# Fitting a two-helix minibinder to a guanylate kinase

The surface covered here belongs to a guanylate kinase from an unclassified Candidatus Omnitrophota bacterium. It is mostly helical, with exposed leucines, isoleucines and a phenylalanine set among lysines and arginines, and with strands at one end. A 65-residue minibinder lays two helices across it.

Target sequence: MPRPKGLIFVVSAPSGCGKTSLIKALLKNSKNLVRSVSFTTRPPRRGERKGIDYNFISEDEFKRRLKRKFFLEWSKPFGHYYATPKDFVEKKINKGKDVILSLDVNGALFFKKNFKNAVLIYILPPSLKTLKDRLTHRSTDSFREILKRLSFAKKDISNLKRYDYAVVNDNFTDAVNRFKTILNVERQKVS

Starting binder: MSKKLDKLISQIEKKIDKYESLKEDIKNGSGDIEKKKKEARKEYYEIKKLISEFIDEYEEIAANQ

Backbone model:
Amino acid sequence: MPRPKGLIFVVSAPSGCGKTSLIKALLKNSKNLVRSVSFTTRPPRRGERKGIDYNFISEDEFKRRLKRKFFLEWSKPFGHYYATPKDFVEKKINKGKDVILSLDVNGALFFKKNFKNAVLIYILPPSLKTLKDRLTHRSTDSFREILKRLSFAKKDISNLKRYDYAVVNDNFTDAVNRFKTILNVERQKVS
Amino acid sequence: MSKKLDKLISQIEKKIDKYESLKEDIKNGSGDIEKKKKEARKEYYEIKKLISEFIDEYEEIAANQ
Repeated sequence: MPRPKGLIFVVSAPSGCGKTSLIKALLKNSKNLVRSVSFTTRPPRRGERKGIDYNFISEDEFKRRLKRKFFLEWSKPFGHYYATPKDFVEKKINKGKDVILSLDVNGALFFKKNFKNAVLIYILPPSLKTLKDRLTHRSTDSFREILKRLSFAKKDISNLKRYDYAVVNDNFTDAVNRFKTILNVERQKVS
Repeated sequence: MSKKLDKLISQIEKKIDKYESLKEDIKNGSGDIEKKKKEARKEYYEIKKLISEFIDEYEEIAANQ
């Protein structure tokens, strides 16, 4: 029997949701799983490492690579290009390794459109349970602040309905285990 | 599901607007203060009830994905 191709997992999250730490823990504790390092024209932020967090390139270099079909997908959120290297991803999946891509929502949805077998995973911020518990007591939070939090939560749910799975990052260990369960479930479907 | 969350957000915002207006009137001594205090208390508890409904619906959607 020919060796089955690896799976592509696309992970998206709102800012500050702990996506990087979750993926790092997953890579450390899972066999046969690698992460694709995206290319970006965005300047590096403080603490970001070249070739580890992103491959930082100029816009001119990005356009040259785009013409040469170097990218599997690309998007331009908020004025900066982001893209996935084609050869790395194809080589890994053809060798039977699973690949994680970190994409924003728009990038993930465009990717799924062209790669129907991709598994989309959305990371949710911690539960609103604590806020609900506080509502039974005199709350110090203003109703306007609570409304802002609910509005962000509604936006997350709107994005989530277009994804295959959710991982709530309340407890880090539980979130990692939920992620590993998703990997195992999807691996079983193709065995 | 998204439609229910949209409706709840709209209802919550409308009631917050009214609650804030009532609180401003009470603070400034505008109109029938005792009637406005009673109405503000009613809005306060309705807002809390709607927020709780929103959170219940949100958590259900998140848990089932």

All structures and outcomes here come from computation, and no affinity has been measured. Each mutant carries one swap, chosen by a script, and is compared with the incumbent, the best design so far. Positions up to 65 are the binder's, while every target residue mentioned is numbered above 100.

## The helix faces and their margins

S2D is predicted to be harmless. Near the start of the binder's first helix, serine only grazes the target's K161, whereas aspartate forms a salt bridge with it. Such an exposed pair competes with water, which may be why it earns nothing. The starting design remains the incumbent.

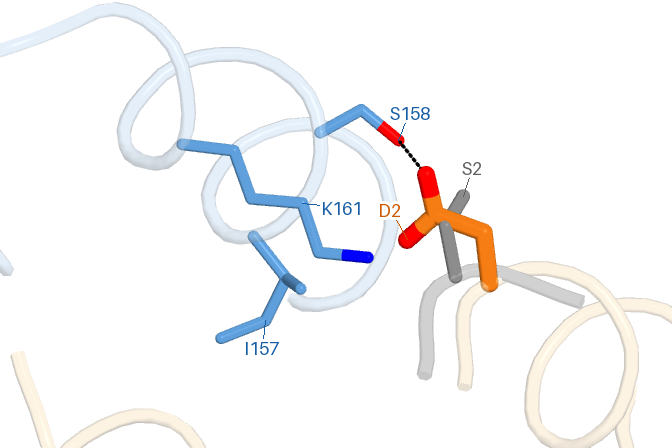
S2D beside the target's I157, S158 and K161, with the old side chain in gray, the new one in orange and target residues in blue. Throughout, dashed lines are the polar contacts of just the one model drawn; some don't hold up in repeat predictions, and the text doesn't count them.

F54Y, on the second helix, underperforms in silico. Phenylalanine rests against the target's L150 and K154. Tyrosine keeps the L150 contact and hydrogen-bonds to the backbone of both residues, but no longer lies against K154. Those bonds perhaps fail to repay the cost of taking a hydroxyl out of water.

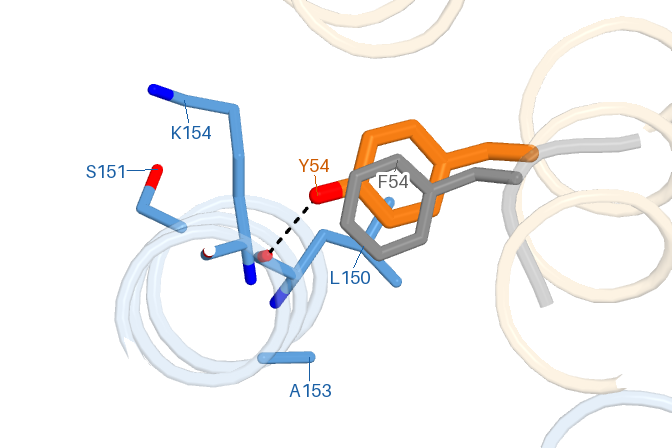
F54Y with target residues L150, A153 and K154.

With E20V, predicted affinity holds steady. The first-helix glutamate leans on the target's R144 and pairs with its charge, while valine hardly reaches it. This salt bridge seems dispensable, possibly because the binder's D17 also pairs with R144.

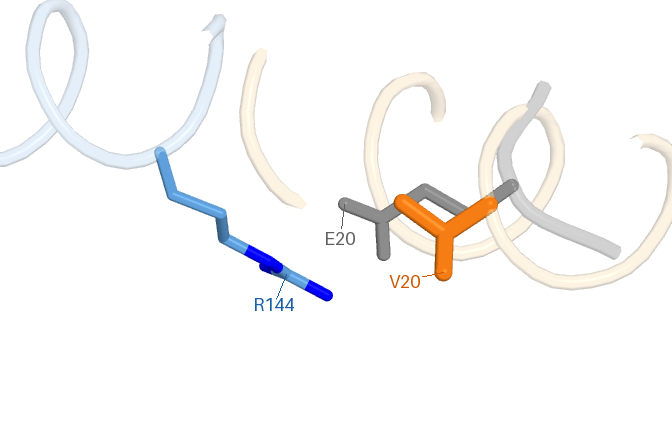
E20V next to the target's R144.

I55D makes the binder far less likely to bind, by the model. This second-helix isoleucine nestles among the target's L128, L131 and K132. Aspartate still touches L128 and hydrogen-bonds to the backbone of L128 and K129, but lets go of L131 and K132. Nearby, the binder's I51 loses L135 and F143, and K48 loses its hydrogen bond to L135. A charge in this greasy patch appears to unsettle the neighbours too.

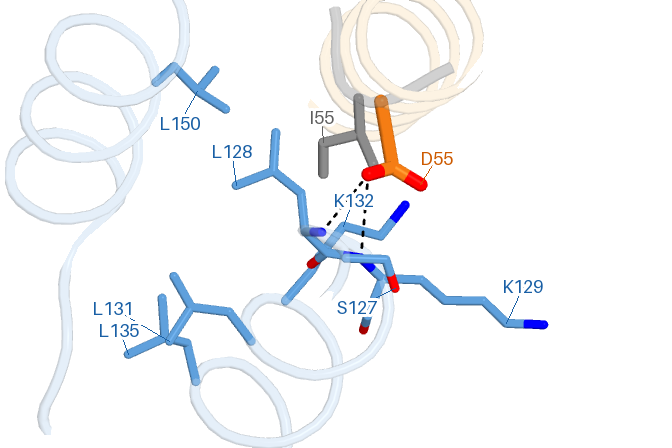
I55D among the target's L128, K129, L131 and K132.

Under I47K, the modelled interface deteriorates sharply. Isoleucine on the second helix sits against the target's F143. The mutant cannot be placed reliably on the target, so its contacts are unknown. A reasonable guess is that a charged side chain is poorly tolerated beside that ring.

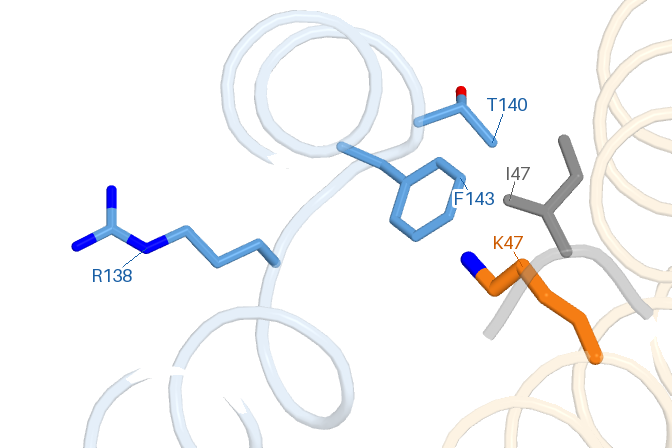
I47K near the target's R138, T140 and F143.

## Toward the ends of the second helix

A62E is predicted to be harmful. Alanine just brushes the target's L124, I157 and L160, and glutamate extends to L124 and V168. That puts a carboxylate among hydrocarbon side chains, a likely liability. The binder's E59 also loses its hydrogen bond to the L128 backbone, and F54 slips off K154.

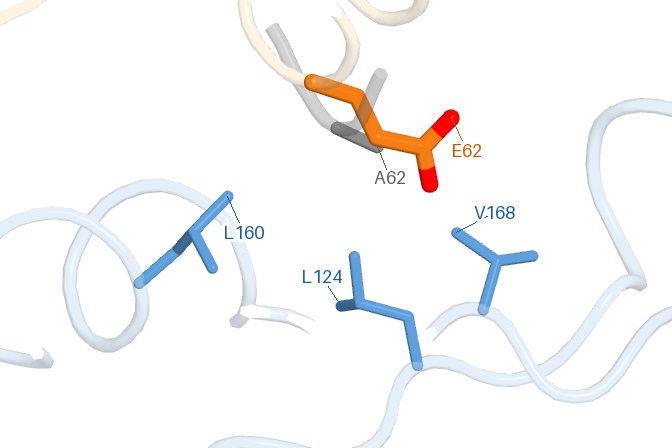
A62E with the target's L124, L160 and V168.

K35E leaves the modelled interface essentially unchanged. Neither lysine nor glutamate makes lasting contact with the target from here, so the charge reversal is presumably too remote to matter.

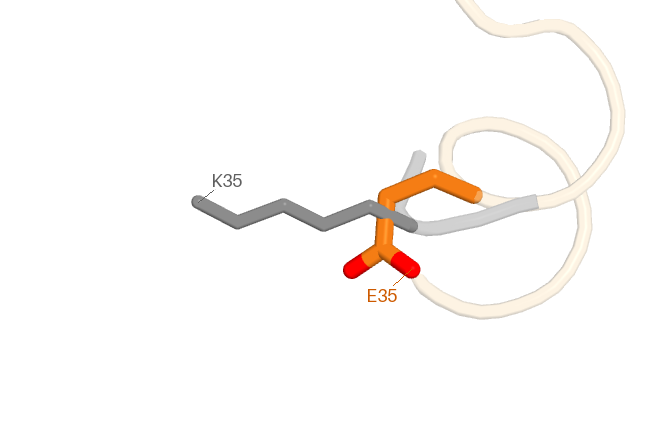
K35E, with no target residue close enough to be drawn.

## Around L147 and F143

I9D performs on a par with the incumbent in silico. On the first helix, isoleucine touches the target's L147, L150 and K154. Aspartate gives up the leucines but forms a salt bridge with K154, while the binder's M1 and E59 pick up contacts with S158 and K129. The gains may offset the lost hydrophobic contact.

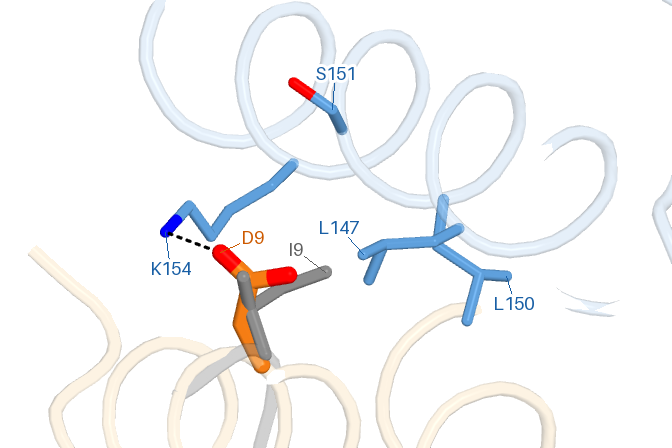
I9D facing the target's L147, L150 and K154.

After I16V, the binder is about as likely to bind, by the model. Isoleucine spans the target's F143, R144 and L147, and the shorter valine drops L147. Other first-helix residues also cover that leucine, which could explain why the trim is tolerated.

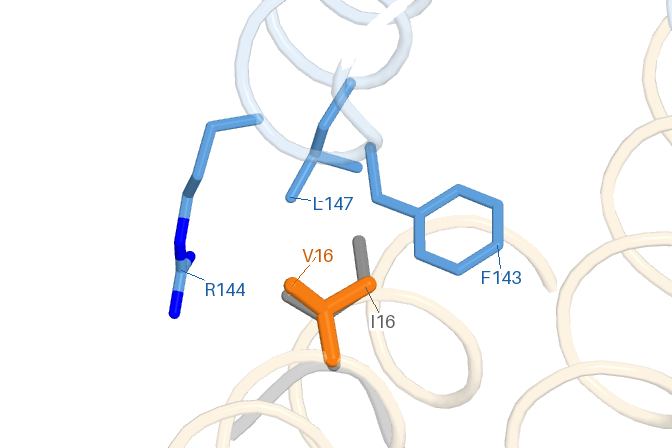
I16V against the target's F143, R144 and L147.

Y19H does not appreciably move predicted affinity. Tyrosine and histidine both meet the target's F143 from the first helix, so a smaller, more polar ring apparently suffices.

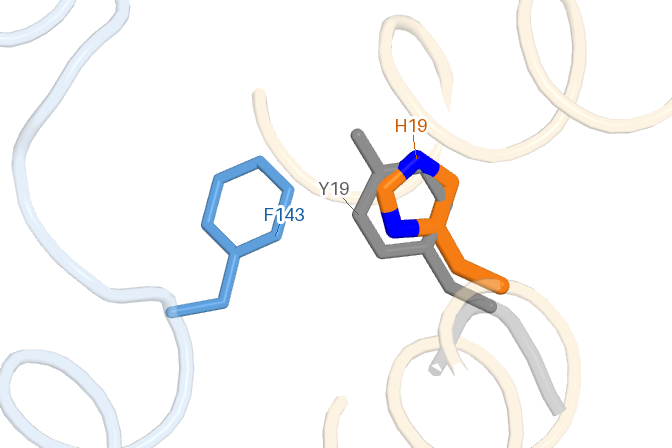
Y19H beside the target's F143.

The swap I47L is predicted to be harmless. Leucine touches the target's F143 just as isoleucine does. Set beside the lysine mutant, this suggests that hydrophobic character matters more here than exact branching.

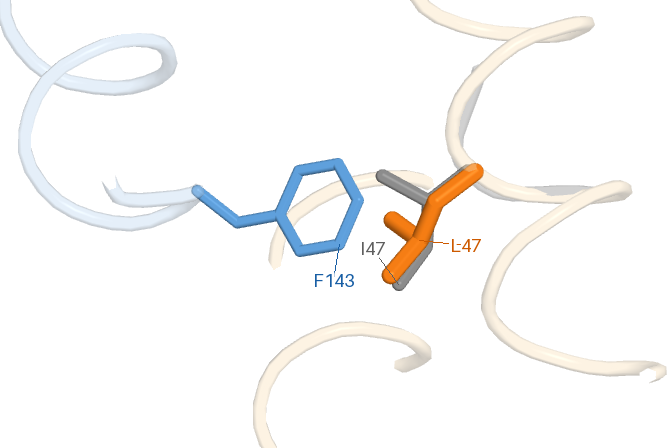
I47L alongside the target's F143.

For Y44H, the modelled interface is no better and no worse. Histidine preserves this second-helix tyrosine's contact with the target's F143. As at position 19, either ring seems to serve, and the incumbent is still the starting design.

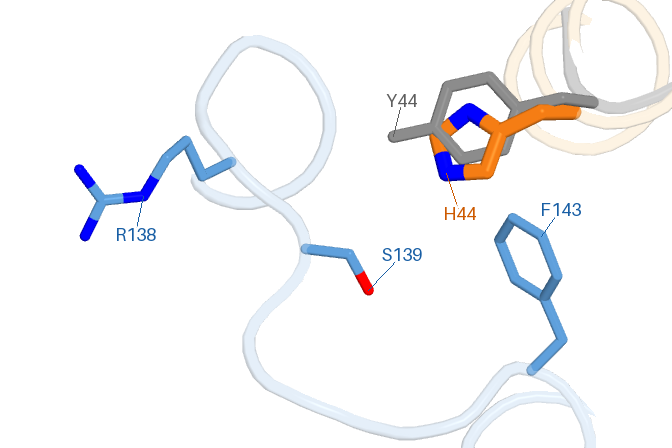
Y44H with the target's R138, S139 and F143.

I51W underperforms badly in silico. Isoleucine fits between the target's L135, F143, I146 and L150, in the middle of the interface. Tryptophan keeps them all and adds R134, but elsewhere the binder's I9 loses K154, K48 loses F143 and E59 stops resting against S127. The bulky ring probably props the two surfaces apart.

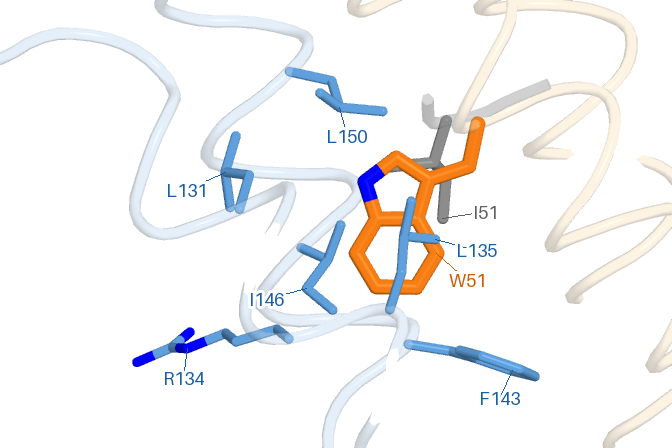
I51W surrounded by the target's R134, L135, F143, I146 and L150.

## The C-terminal stretch and its target neighbours

With Q65F, predicted affinity increases. The binder's terminal glutamine lies against the target's L160, Y165 and A166 and hydrogen-bonds to the backbone of Y163 and D164. Phenylalanine gives up those bonds and the Y165 contact, rests on L160, K161 and A166, and makes a backbone-to-backbone hydrogen bond with A166. The binder's F54 also gains A153. A ring plausibly covers this partly nonpolar ledge better than an amide does. This mutant becomes the incumbent.

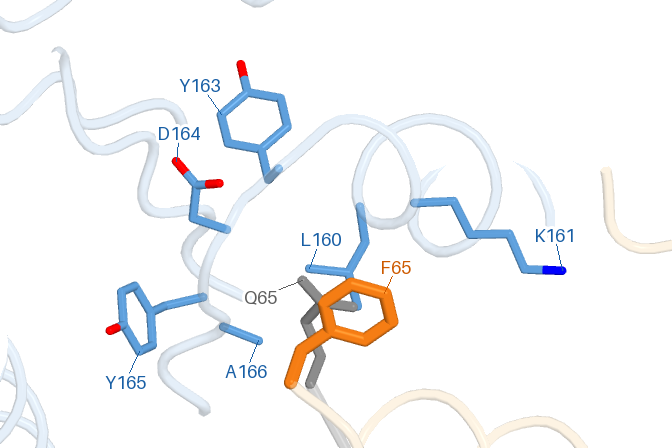
Q65F with the target's L160, K161, Y163, D164, Y165 and A166.

I55T, made on that new background, is less likely to bind, by the model. Of isoleucine's target partners, L128, L131 and K132, threonine retains only L128, and the binder's F65 loses its backbone bond to A166. Threonine is uncharged, yet it sheds the same partners as aspartate, suggesting that the site needs nonpolar bulk.

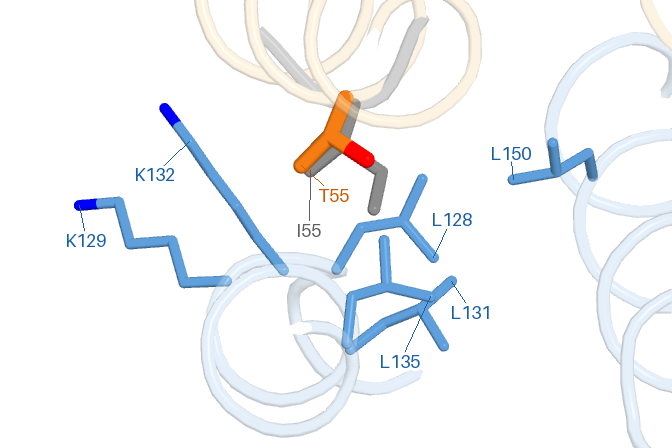
I55T near the target's L128, L131 and K132.

A62V improves the modelled interface. Where alanine only skims the target's L124, I157 and L160, valine settles against L124. The binder's F65 shifts toward D164, losing K161 and its backbone bond to A166, and E59 loses a hydrogen bond to S127. Glutamate also reached L124, so the benefit likely comes from filling the space with a compact, uncharged group. The incumbent now carries Q65F+A62V.

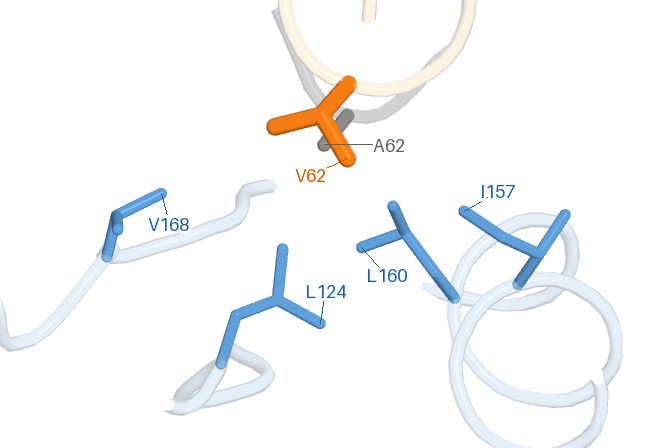
A62V among the target's L124, I157, L160 and V168.

## The first helix along R144 and L147

E13K neither outperforms nor underperforms the incumbent in silico. Both glutamate and lysine lie against the target's L147. The contact probably uses the hydrocarbon stem they share, leaving the sign of the charge unimportant.

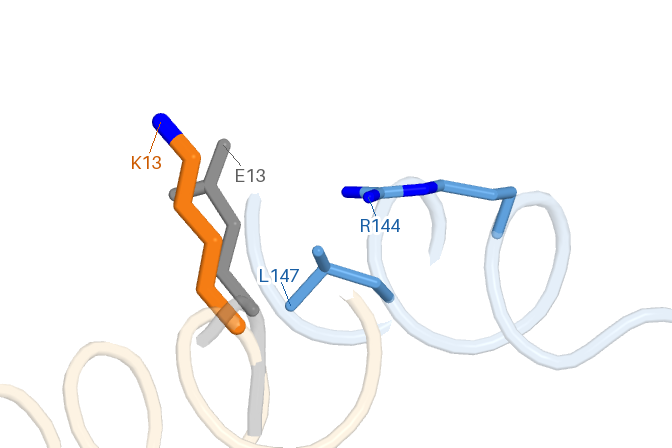
E13K next to the target's R144 and L147.

Predicted affinity decreases with I16F. Phenylalanine touches the same target residues as isoleucine, F143, R144 and L147, but the binder's D17 loses its salt bridge to R144, E20 no longer leans on that arginine, and I9 trades L147 for S151. Since valine was tolerated, the likely problem is a large ring crowding its neighbours.

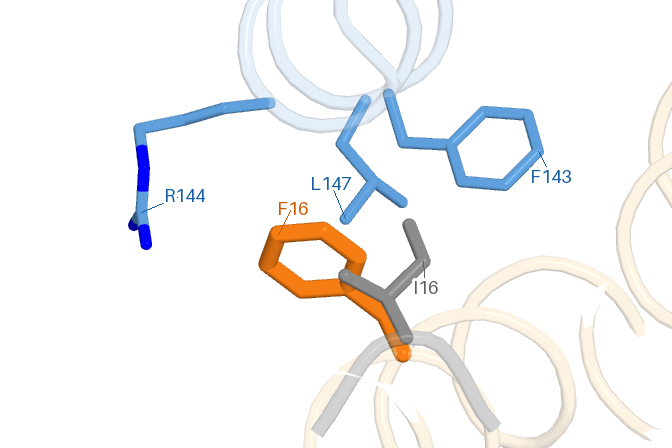
I16F with the target's F143, R144 and L147.

## What this surface wants

The best design is Q65F+A62V, which far outperforms the starting binder in silico and has a confidently modelled interface.

Final binder: MSKKLDKLISQIEKKIDKYESLKEDIKNGSGDIEKKKKEARKEYYEIKKLISEFIDEYEEIVANF

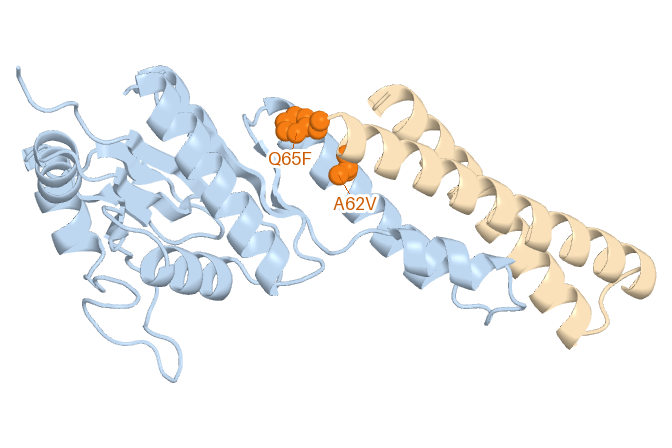
The whole final complex, with the target in pale blue, the binder in pale orange and the side chains that differ from the start as orange spheres.

The predictions favor a well-fitted hydrophobic stripe along the binder's second helix. Position 47 takes isoleucine or leucine against the target's F143. I51 fills the space between L135, F143, I146 and L150, F54 covers L150, A153 and K154, and I55 supplies nonpolar bulk at L128, L131 and K132. Toward the C-terminus, the model prefers valine at 62, against L124, and phenylalanine at 65, over L160 and residues 164 to 166.

The first helix and the margins look more forgiving. Position 16 accepts isoleucine or valine, histidine can replace tyrosine at 19 or 44, and the individual charge changes at 2, 9, 13, 20 and 35 make little predicted difference.

The swaps to avoid, by the same predictions, are lysine at 47, glutamate at 62, small polar or acidic side chains at 55, an added hydroxyl at 54, and large rings at 16 or 51. On this surface, a nonpolar side chain of the right size is favored over an extra hydrogen bond or salt bridge.